Client: The target ends in a phenylalanine, an aromatic ring at the very tip of the chain. How might a binder fit this protein?

Consultant: It is a CcdB family protein from Yersiniaceae. Every structure and binding outcome we discuss is computed, not measured.

Client: Here is the target: MLTTRLVIPLFPIRKIRAQPPERLCPVIDVCGDRFVVMTHEMASIRRSLLGDVAGNASSDRGRIKNAIDFLINSF

And the starting 91-residue minibinder: MTEAELRRLLRERRRRARRALRTIRRPLRENGVDIDAMERELDQQIERVRTLAEANRVFAAFRRRLAEILVEDLGGAPPERVIALRRRRAR

Structure prediction before any mutation:
Amino acid sequence: MLTTRLVIPLFPIRKIRAQPPERLCPVIDVCGDRFVVMTHEMASIRRSLLGDVAGNASSDRGRIKNAIDFLINSF
Amino acid sequence: MTEAELRRLLRERRRRARRALRTIRRPLRENGVDIDAMERELDQQIERVRTLAEANRVFAAFRRRLAEILVEDLGGAPPERVIALRRRRAR
Repeated sequence: MLTTRLVIPLFPIRKIRAQPPERLCPVIDVCGDRFVVMTHEMASIRRSLLGDVAGNASSDRGRIKNAIDFLINSF
Repeated sequence: MTEAELRRLLRERRRRARRALRTIRRPLRENGVDIDAMERELDQQIERVRTLAEANRVFAAFRRRLAEILVEDLGGAPPERVIALRRRRAR
């Protein structure tokens, strides 16, 4: 059992001052709010800091997967 | 293709890989991934590459392993699951 999880931060779009490239950092809808997927800011988070599931981005699964692929397929 | 052209291509692709990994090396290490060993093995494989086809296979294998780690091995959950931090550190 891992003590940490690798996560991708979601940043509220209304708070962003300069949007990153769309392919790397897509915009998704979670529970009626718009967030930028900060793929390049992946982080390790202790499992104890993860709270409840706040929603899902299943309708944006393709965008999220494409962003991860974009990050690792640049070479 | 000449040997010189192949070596230039390999250096460029390795440089791009280094850049792509820049921000995720630390998170990977903190999650128990020995990315340094993976990159050393990549460098060893690059030294043995003699053809473009071999270059493509070497980099594809490295990318495939990295994708397995990022999508399947460490997440524990599908990447589309949104999880609140106990202190609201979702960014």

What does E30R+D73N+A84P do, in the binder's first helix, third helix and tail?

Consultant: The start has no reliable pose, so its contacts are unknown. This design is predicted to bind better and becomes the best design so far. N73 rests on target L6, P84 makes a backbone hydrogen bond with target G51, and R30 grazes target T4 and S44. Shedding acidic side chains may help, but no change is isolated.

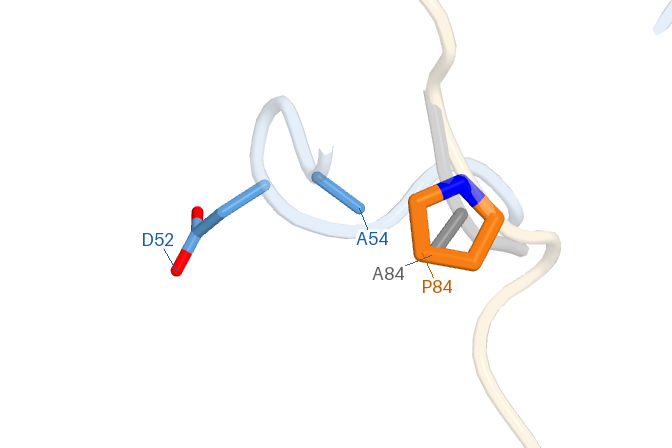
A84P beside target D52 and A54, with the old side chain gray, the new one orange and target residues blue, as in all close-ups. Here and below, any dashes link polar atoms that lie close in one sampled model; the text goes by what most predictions agree on, which may be fewer bonds.

Client: What about R16D+E80F+P84H+L85D?

Consultant: R16 touches target S74 and F75, E80 forms a salt bridge with target R61, P84 meets target G51 and A54, and L85 skims the surface near target L49. Predicted binding is worse. F80 packs against target R61 and I64, but the salt bridge and R16's hydrogen bond are gone, which may outweigh that.

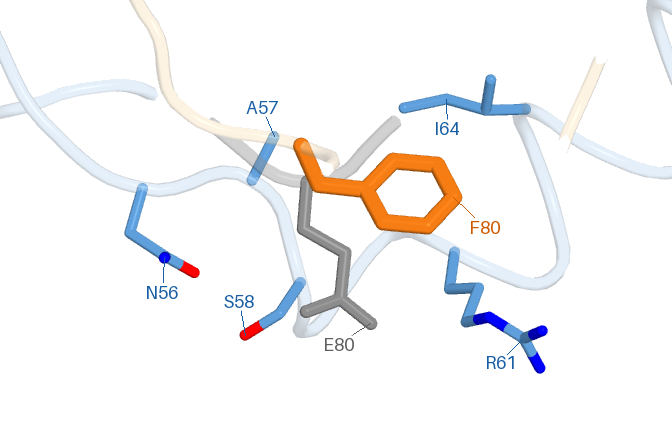
E80F with target A57, S58, R61 and I64.

Client: And N31M+R63K+L70I?

Consultant: N31 hydrogen-bonds to target T4 and S44, R63 to target N73 and F75, and L70 lies against target M42. The design is predicted to bind worse, with no reliable pose. Methionine cannot reproduce N31's side-chain hydrogen bonds, one possible cause.

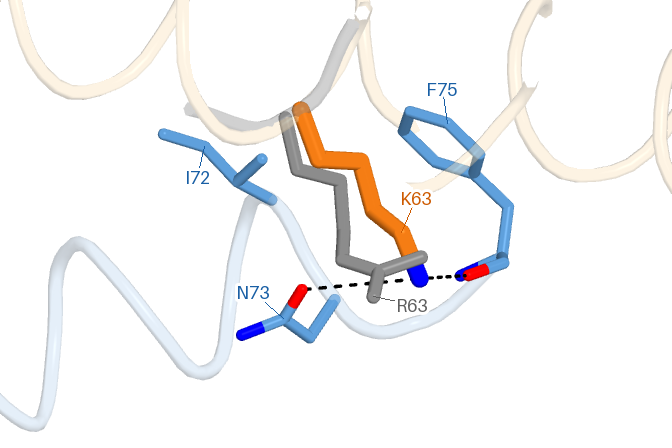
R63K with target I72, N73 and F75.

Client: How does R16N+I24Y+N73G+E80S fare?

Consultant: R16 contacts target F75, I24 target M42, N73 target L6, and E80 target R61. It is predicted to bind far worse, and its placement is uncertain. Tyrosine may crowd M42, and glycine may loosen the third helix.

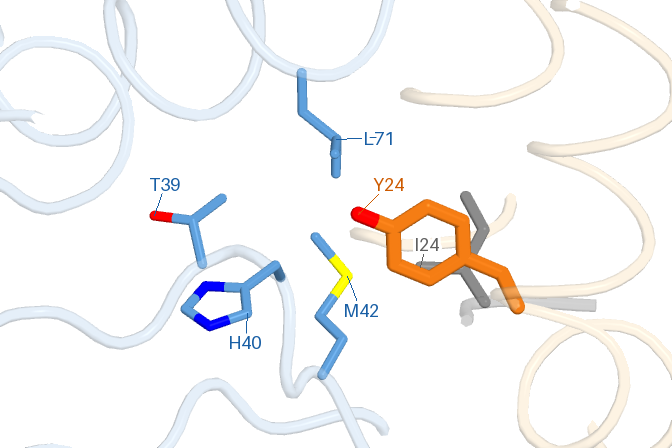
I24Y laid onto the earlier pose, near target H40, M42 and L71.

Client: What happens with R63K+A67Y+I83R?

Consultant: R63 bonds to target N73 and F75, A67 only brushes target I72, and I83 sits against target L50, G51 and V53. This combination is predicted to bind better, so it carries forward. Y67 covers target I68 and I72, plausibly filling space that alanine leaves empty. K63 still bonds to F75, and R83 bonds to G51's backbone despite the like charge of target R5 nearby.

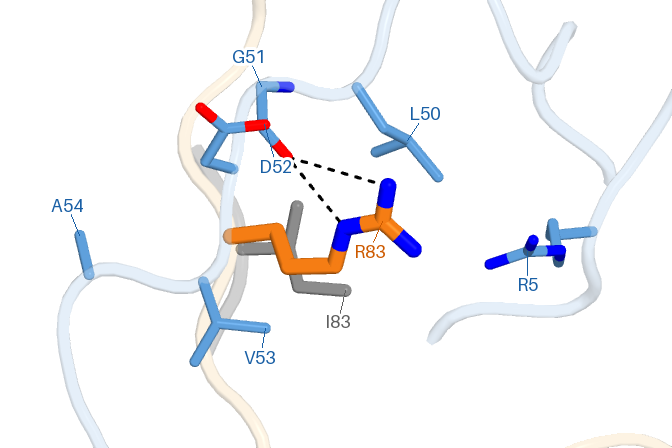
I83R with target R5, L50, G51 and V53.

Client: And L66V alone?

Consultant: L66, in the third helix, leans on target I72. Predicted binding is about the same, so leucine stays. Valine reaches I72 too, suggesting that a smaller hydrophobic group suffices.

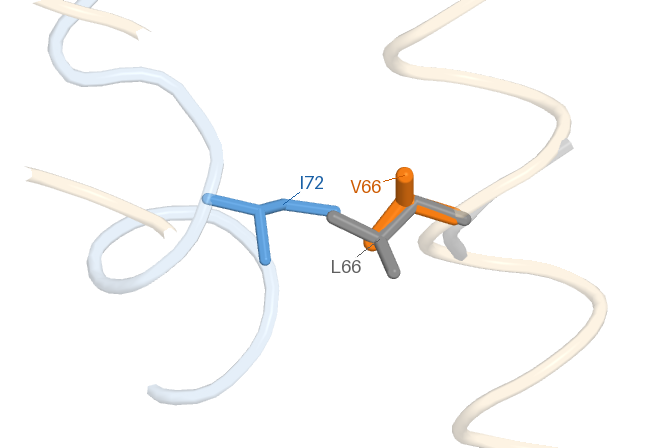
L66V beside target I72.

Client: What of R16W+P27T+L28R+L85Q?

Consultant: R16 meets target F75, P27 target M42 and A43, and L85 target L49, while L28 grazes target L6. The design is predicted to bind far worse, without a dependable pose. Polar replacements at 27 and 28 may suit this hydrophobic patch poorly.

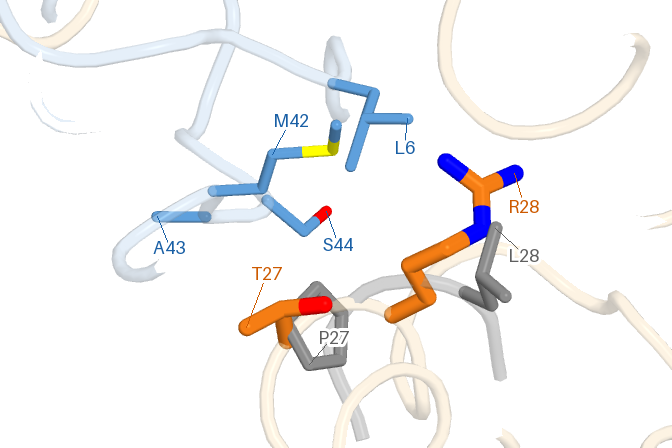
P27T+L28R laid onto the earlier pose, near target L6, M42 and A43.

Client: And T23I, in the first helix?

Consultant: T23 hydrogen-bonds to the backbone of target H40. With isoleucine, the design is predicted to bind better and becomes the best design so far. I23 packs against target H40 and L71, so hydrophobic contact seems worth more here than the hydrogen bond.

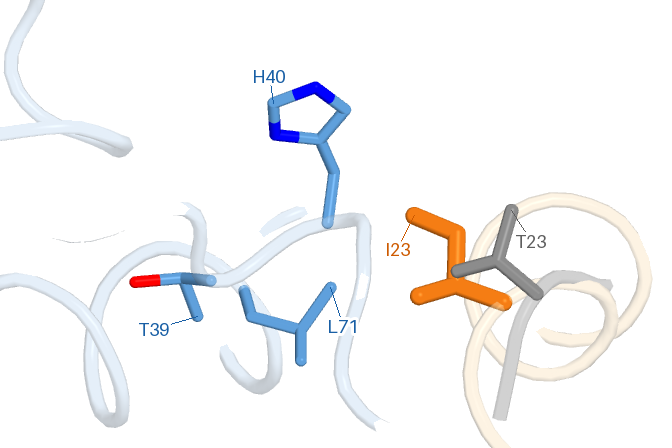
T23I with target T39, H40 and L71.

Client: What does R16H+P79V+E80Q+L85M do?

Consultant: R16 touches target F75 and L85 skims target L49. In the binder's short strand, P79 contacts target I64, while E80 pairs with target A57's backbone and R61's charge. Predicted binding is better, and these changes are kept. The pose shifts: V79 nestles against target L10 and V30 and makes backbone bonds with target A54 and G55, while Q80 bonds to target R5 and G51. H16 stays on F75, and M85 has no lasting contact. Valine offers the backbone NH that proline lacks, which may favor the new pairing, though no change is isolated.

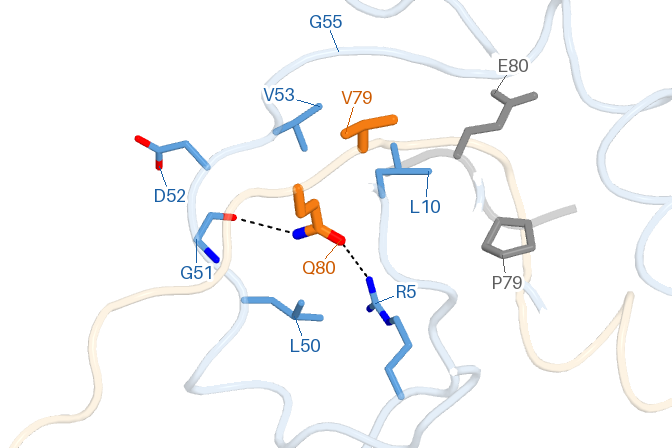
E80Q+P79V with the old binder laid onto the new pose, near target R5, L10, G51 and G55.

Client: And V79L+Q80G+R91I?

Consultant: V79 and Q80 hold the contacts just described, and R91 has no steady partner. This design is predicted to bind worse. I91 finds target I8, L10 and I64, but L79 leaves L10 and G80 loses the bonds to R5 and G51, apparently a poor trade.

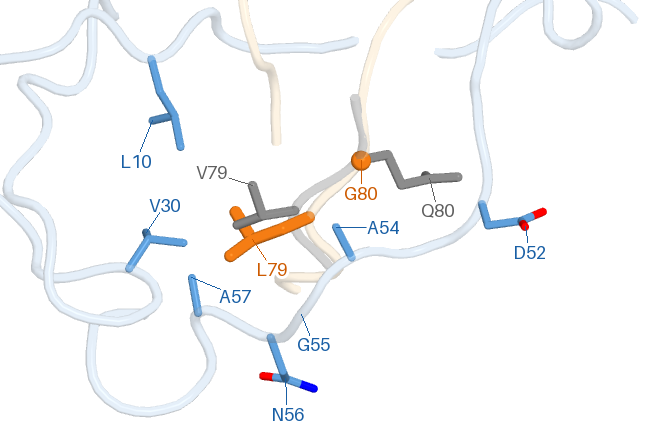
V79L+Q80G with target L10, V30, A54 and G55.

Client: How about R30A+L70Y+G75A?

Consultant: R30 touches target T4 and S44, L70 sits among target M42, I68 and I72, and G75's backbone bonds to target R61. The prediction is far worse binding, with no reliable pose. Tyrosine may be too large there, or the loop may need glycine's flexibility.

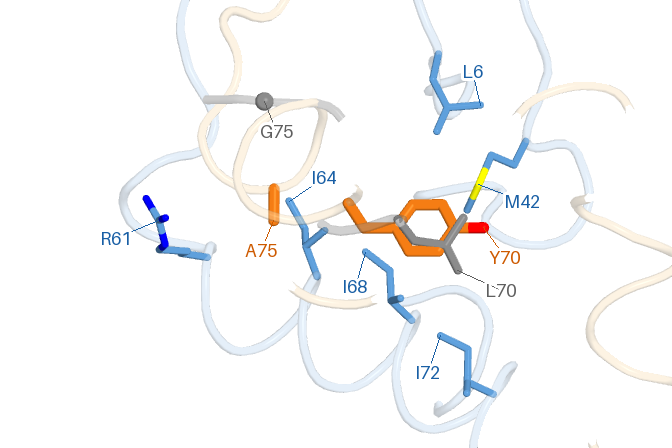
L70Y+G75A with target M42, R61, I68 and I72.

Client: And H16W+K63V+N73W+A77H?

Consultant: H16 contacts target F75, K63 target I72 and N73, the binder's own N73 target L6, and A77 target A57 and S58. It is predicted to bind far worse and has no settled placement. The added rings may crowd the interface, but the culprit is unclear.

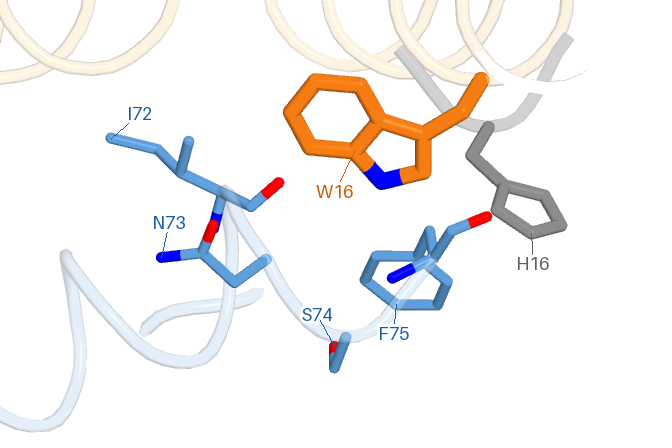
H16W laid onto the earlier pose, near target S74 and F75.

Client: What about R19Q+Y67H+N73T+Q80L?

Consultant: R19 rests on target F75, Y67 spans target K65, I68, D69 and I72, N73 meets target L6, and Q80 bonds to target R5. Binding is predicted to be far worse, with an uncertain pose. Histidine offers less surface than tyrosine, and leucine cannot make glutamine's side-chain bonds; either could matter.

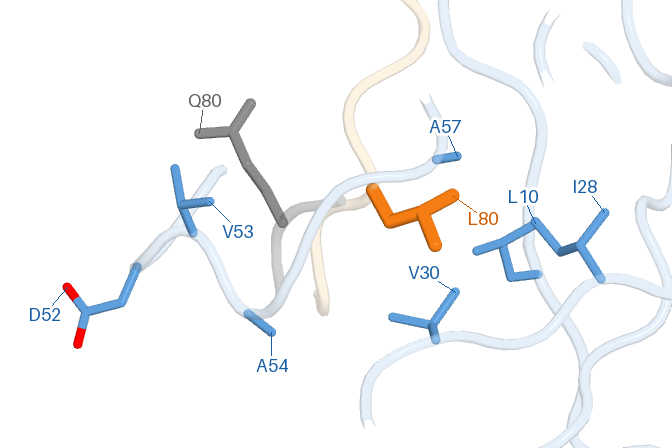
Q80L laid onto the earlier pose, near target D52, V53 and A54.

Client: And V79L by itself?

Consultant: V79 packs against target L10, V30, G55 and N56. Leucine is predicted to bind worse. It keeps the backbone bonds but trades L10 for target A57, suggesting that compact, beta-branched valine fits this strand position more closely.

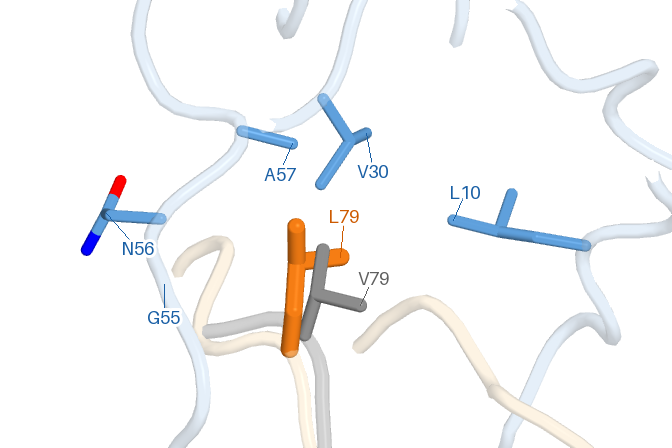
V79L with target L10, V30 and A57.

Client: How does R19N+L28F+R81F do?

Consultant: R19 touches target F75, L28 grazes target L6, and R81's backbone pairs with target G51 and D52. The design is predicted to bind far worse. F28 and F81 keep much the same contacts, while N19 loses F75. The contacts do not explain so large a drop.

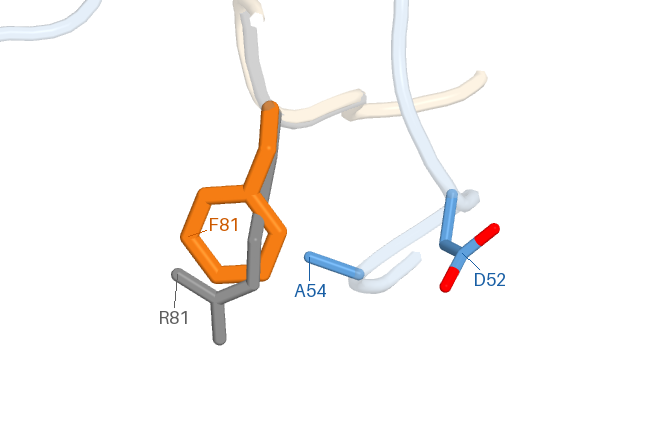
R81F with target D52 and A54.

Client: And L70I alone?

Consultant: L70 lies among target M42, I68 and I72. Predicted binding is essentially unchanged, and leucine stays. Isoleucine reaches the same partners, so this change alone is unlikely to explain the earlier result for N31M+R63K+L70I.

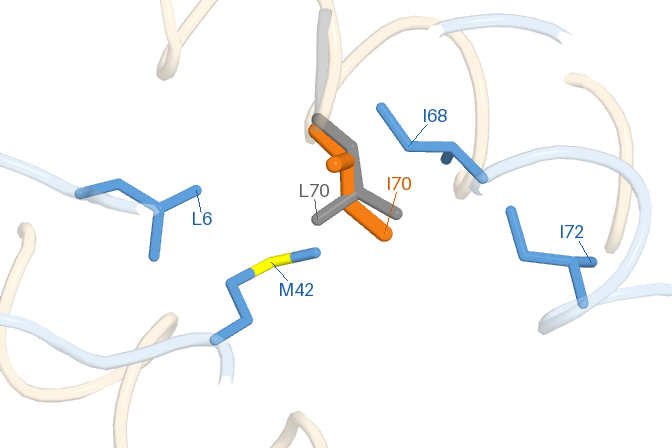
L70I with target M42, I68 and I72.

Client: What does I23T+N73L+V82Y give?

Consultant: I23 now contacts target H40 and F75, N73 target L6, and V82 target I45. It is predicted to bind far worse. L73 and Y82 keep their partners, but T23 only skims target H40 and M42. That fits the earlier preference for isoleucine, though the other changes may contribute.

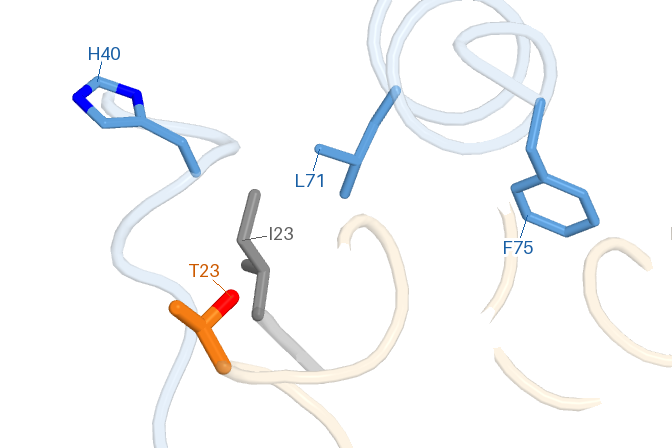
I23T with target H40, L71 and F75.

Client: And R19K+R30H+N73R?

Consultant: R19 meets target F75, R30 target T4 and S44, and N73 target L6. This design is predicted to bind about as well, and is not adopted. H30 keeps the backbone bond to T4, and R73 adds target L2. K19 loses F75, so that contact seems dispensable, or is offset elsewhere.

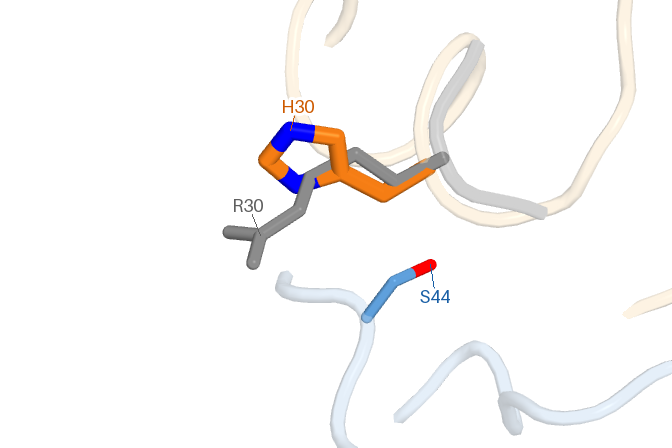
R30H beside target S44.

Client: What about R19Q+N31Y+A77L?

Consultant: R19 touches target F75, N31 hydrogen-bonds to target T4, R5 and L6, and A77 sits against target A57 and S58. The prediction is worse binding. Q19 leaves F75, L77 adds target R61 and I64, and Y31 packs against the target's first residues without asparagine's hydrogen bonds. Losing those bonds is a plausible cause.

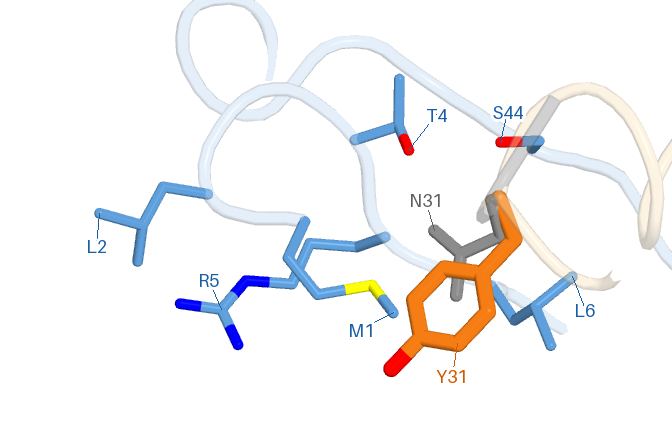
N31Y with target T4, R5 and L6.

Client: Which design comes out best overall?

Consultant: The one completed by R16H+P79V+E80Q+L85M, which also carries E30R+D73N+A84P, R63K+A67Y+I83R and T23I. It is predicted to bind far better than the start, with a confidently modelled interface: MTEAELRRLLRERRRHARRALRIIRRPLRRNGVDIDAMERELDQQIERVRTLAEANRVFAAFKRRLYEILVENLGGAPVQRVRPMRRRRAR

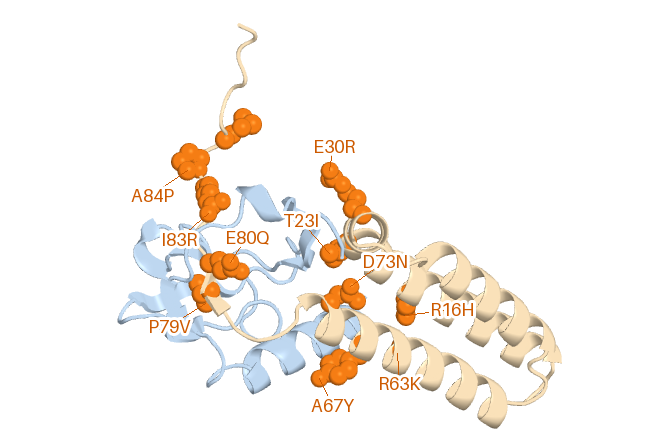
The whole final complex, with the target pale blue, the binder pale orange and side chains that differ from the start as orange spheres.

Client: So what does this target want from a binder?

Consultant: The predictions favor hydrophobic cover from two helices, plus a strand paired with the target's backbone. In the first helix, they favor isoleucine at 23, by target H40 and F75, and asparagine at 31 to bond with target T4, R5 and L6. In the third, tyrosine at 67 and leucine or isoleucine at 70 cover target I68 and I72, while 66 accepts leucine or valine. In the strand, they favor valine at 79, against target L10 and V30, and glutamine at 80, bonding to target R5 and G51.

The clearest things to avoid are threonine at 23 and leucine at 79, each compared through a single change. More tentatively, since the changes come in groups, the predictions disfavor tryptophan at 16, tyrosine at 24 or 70, and replacing the hydrogen-bonding side chains at 31 and 80.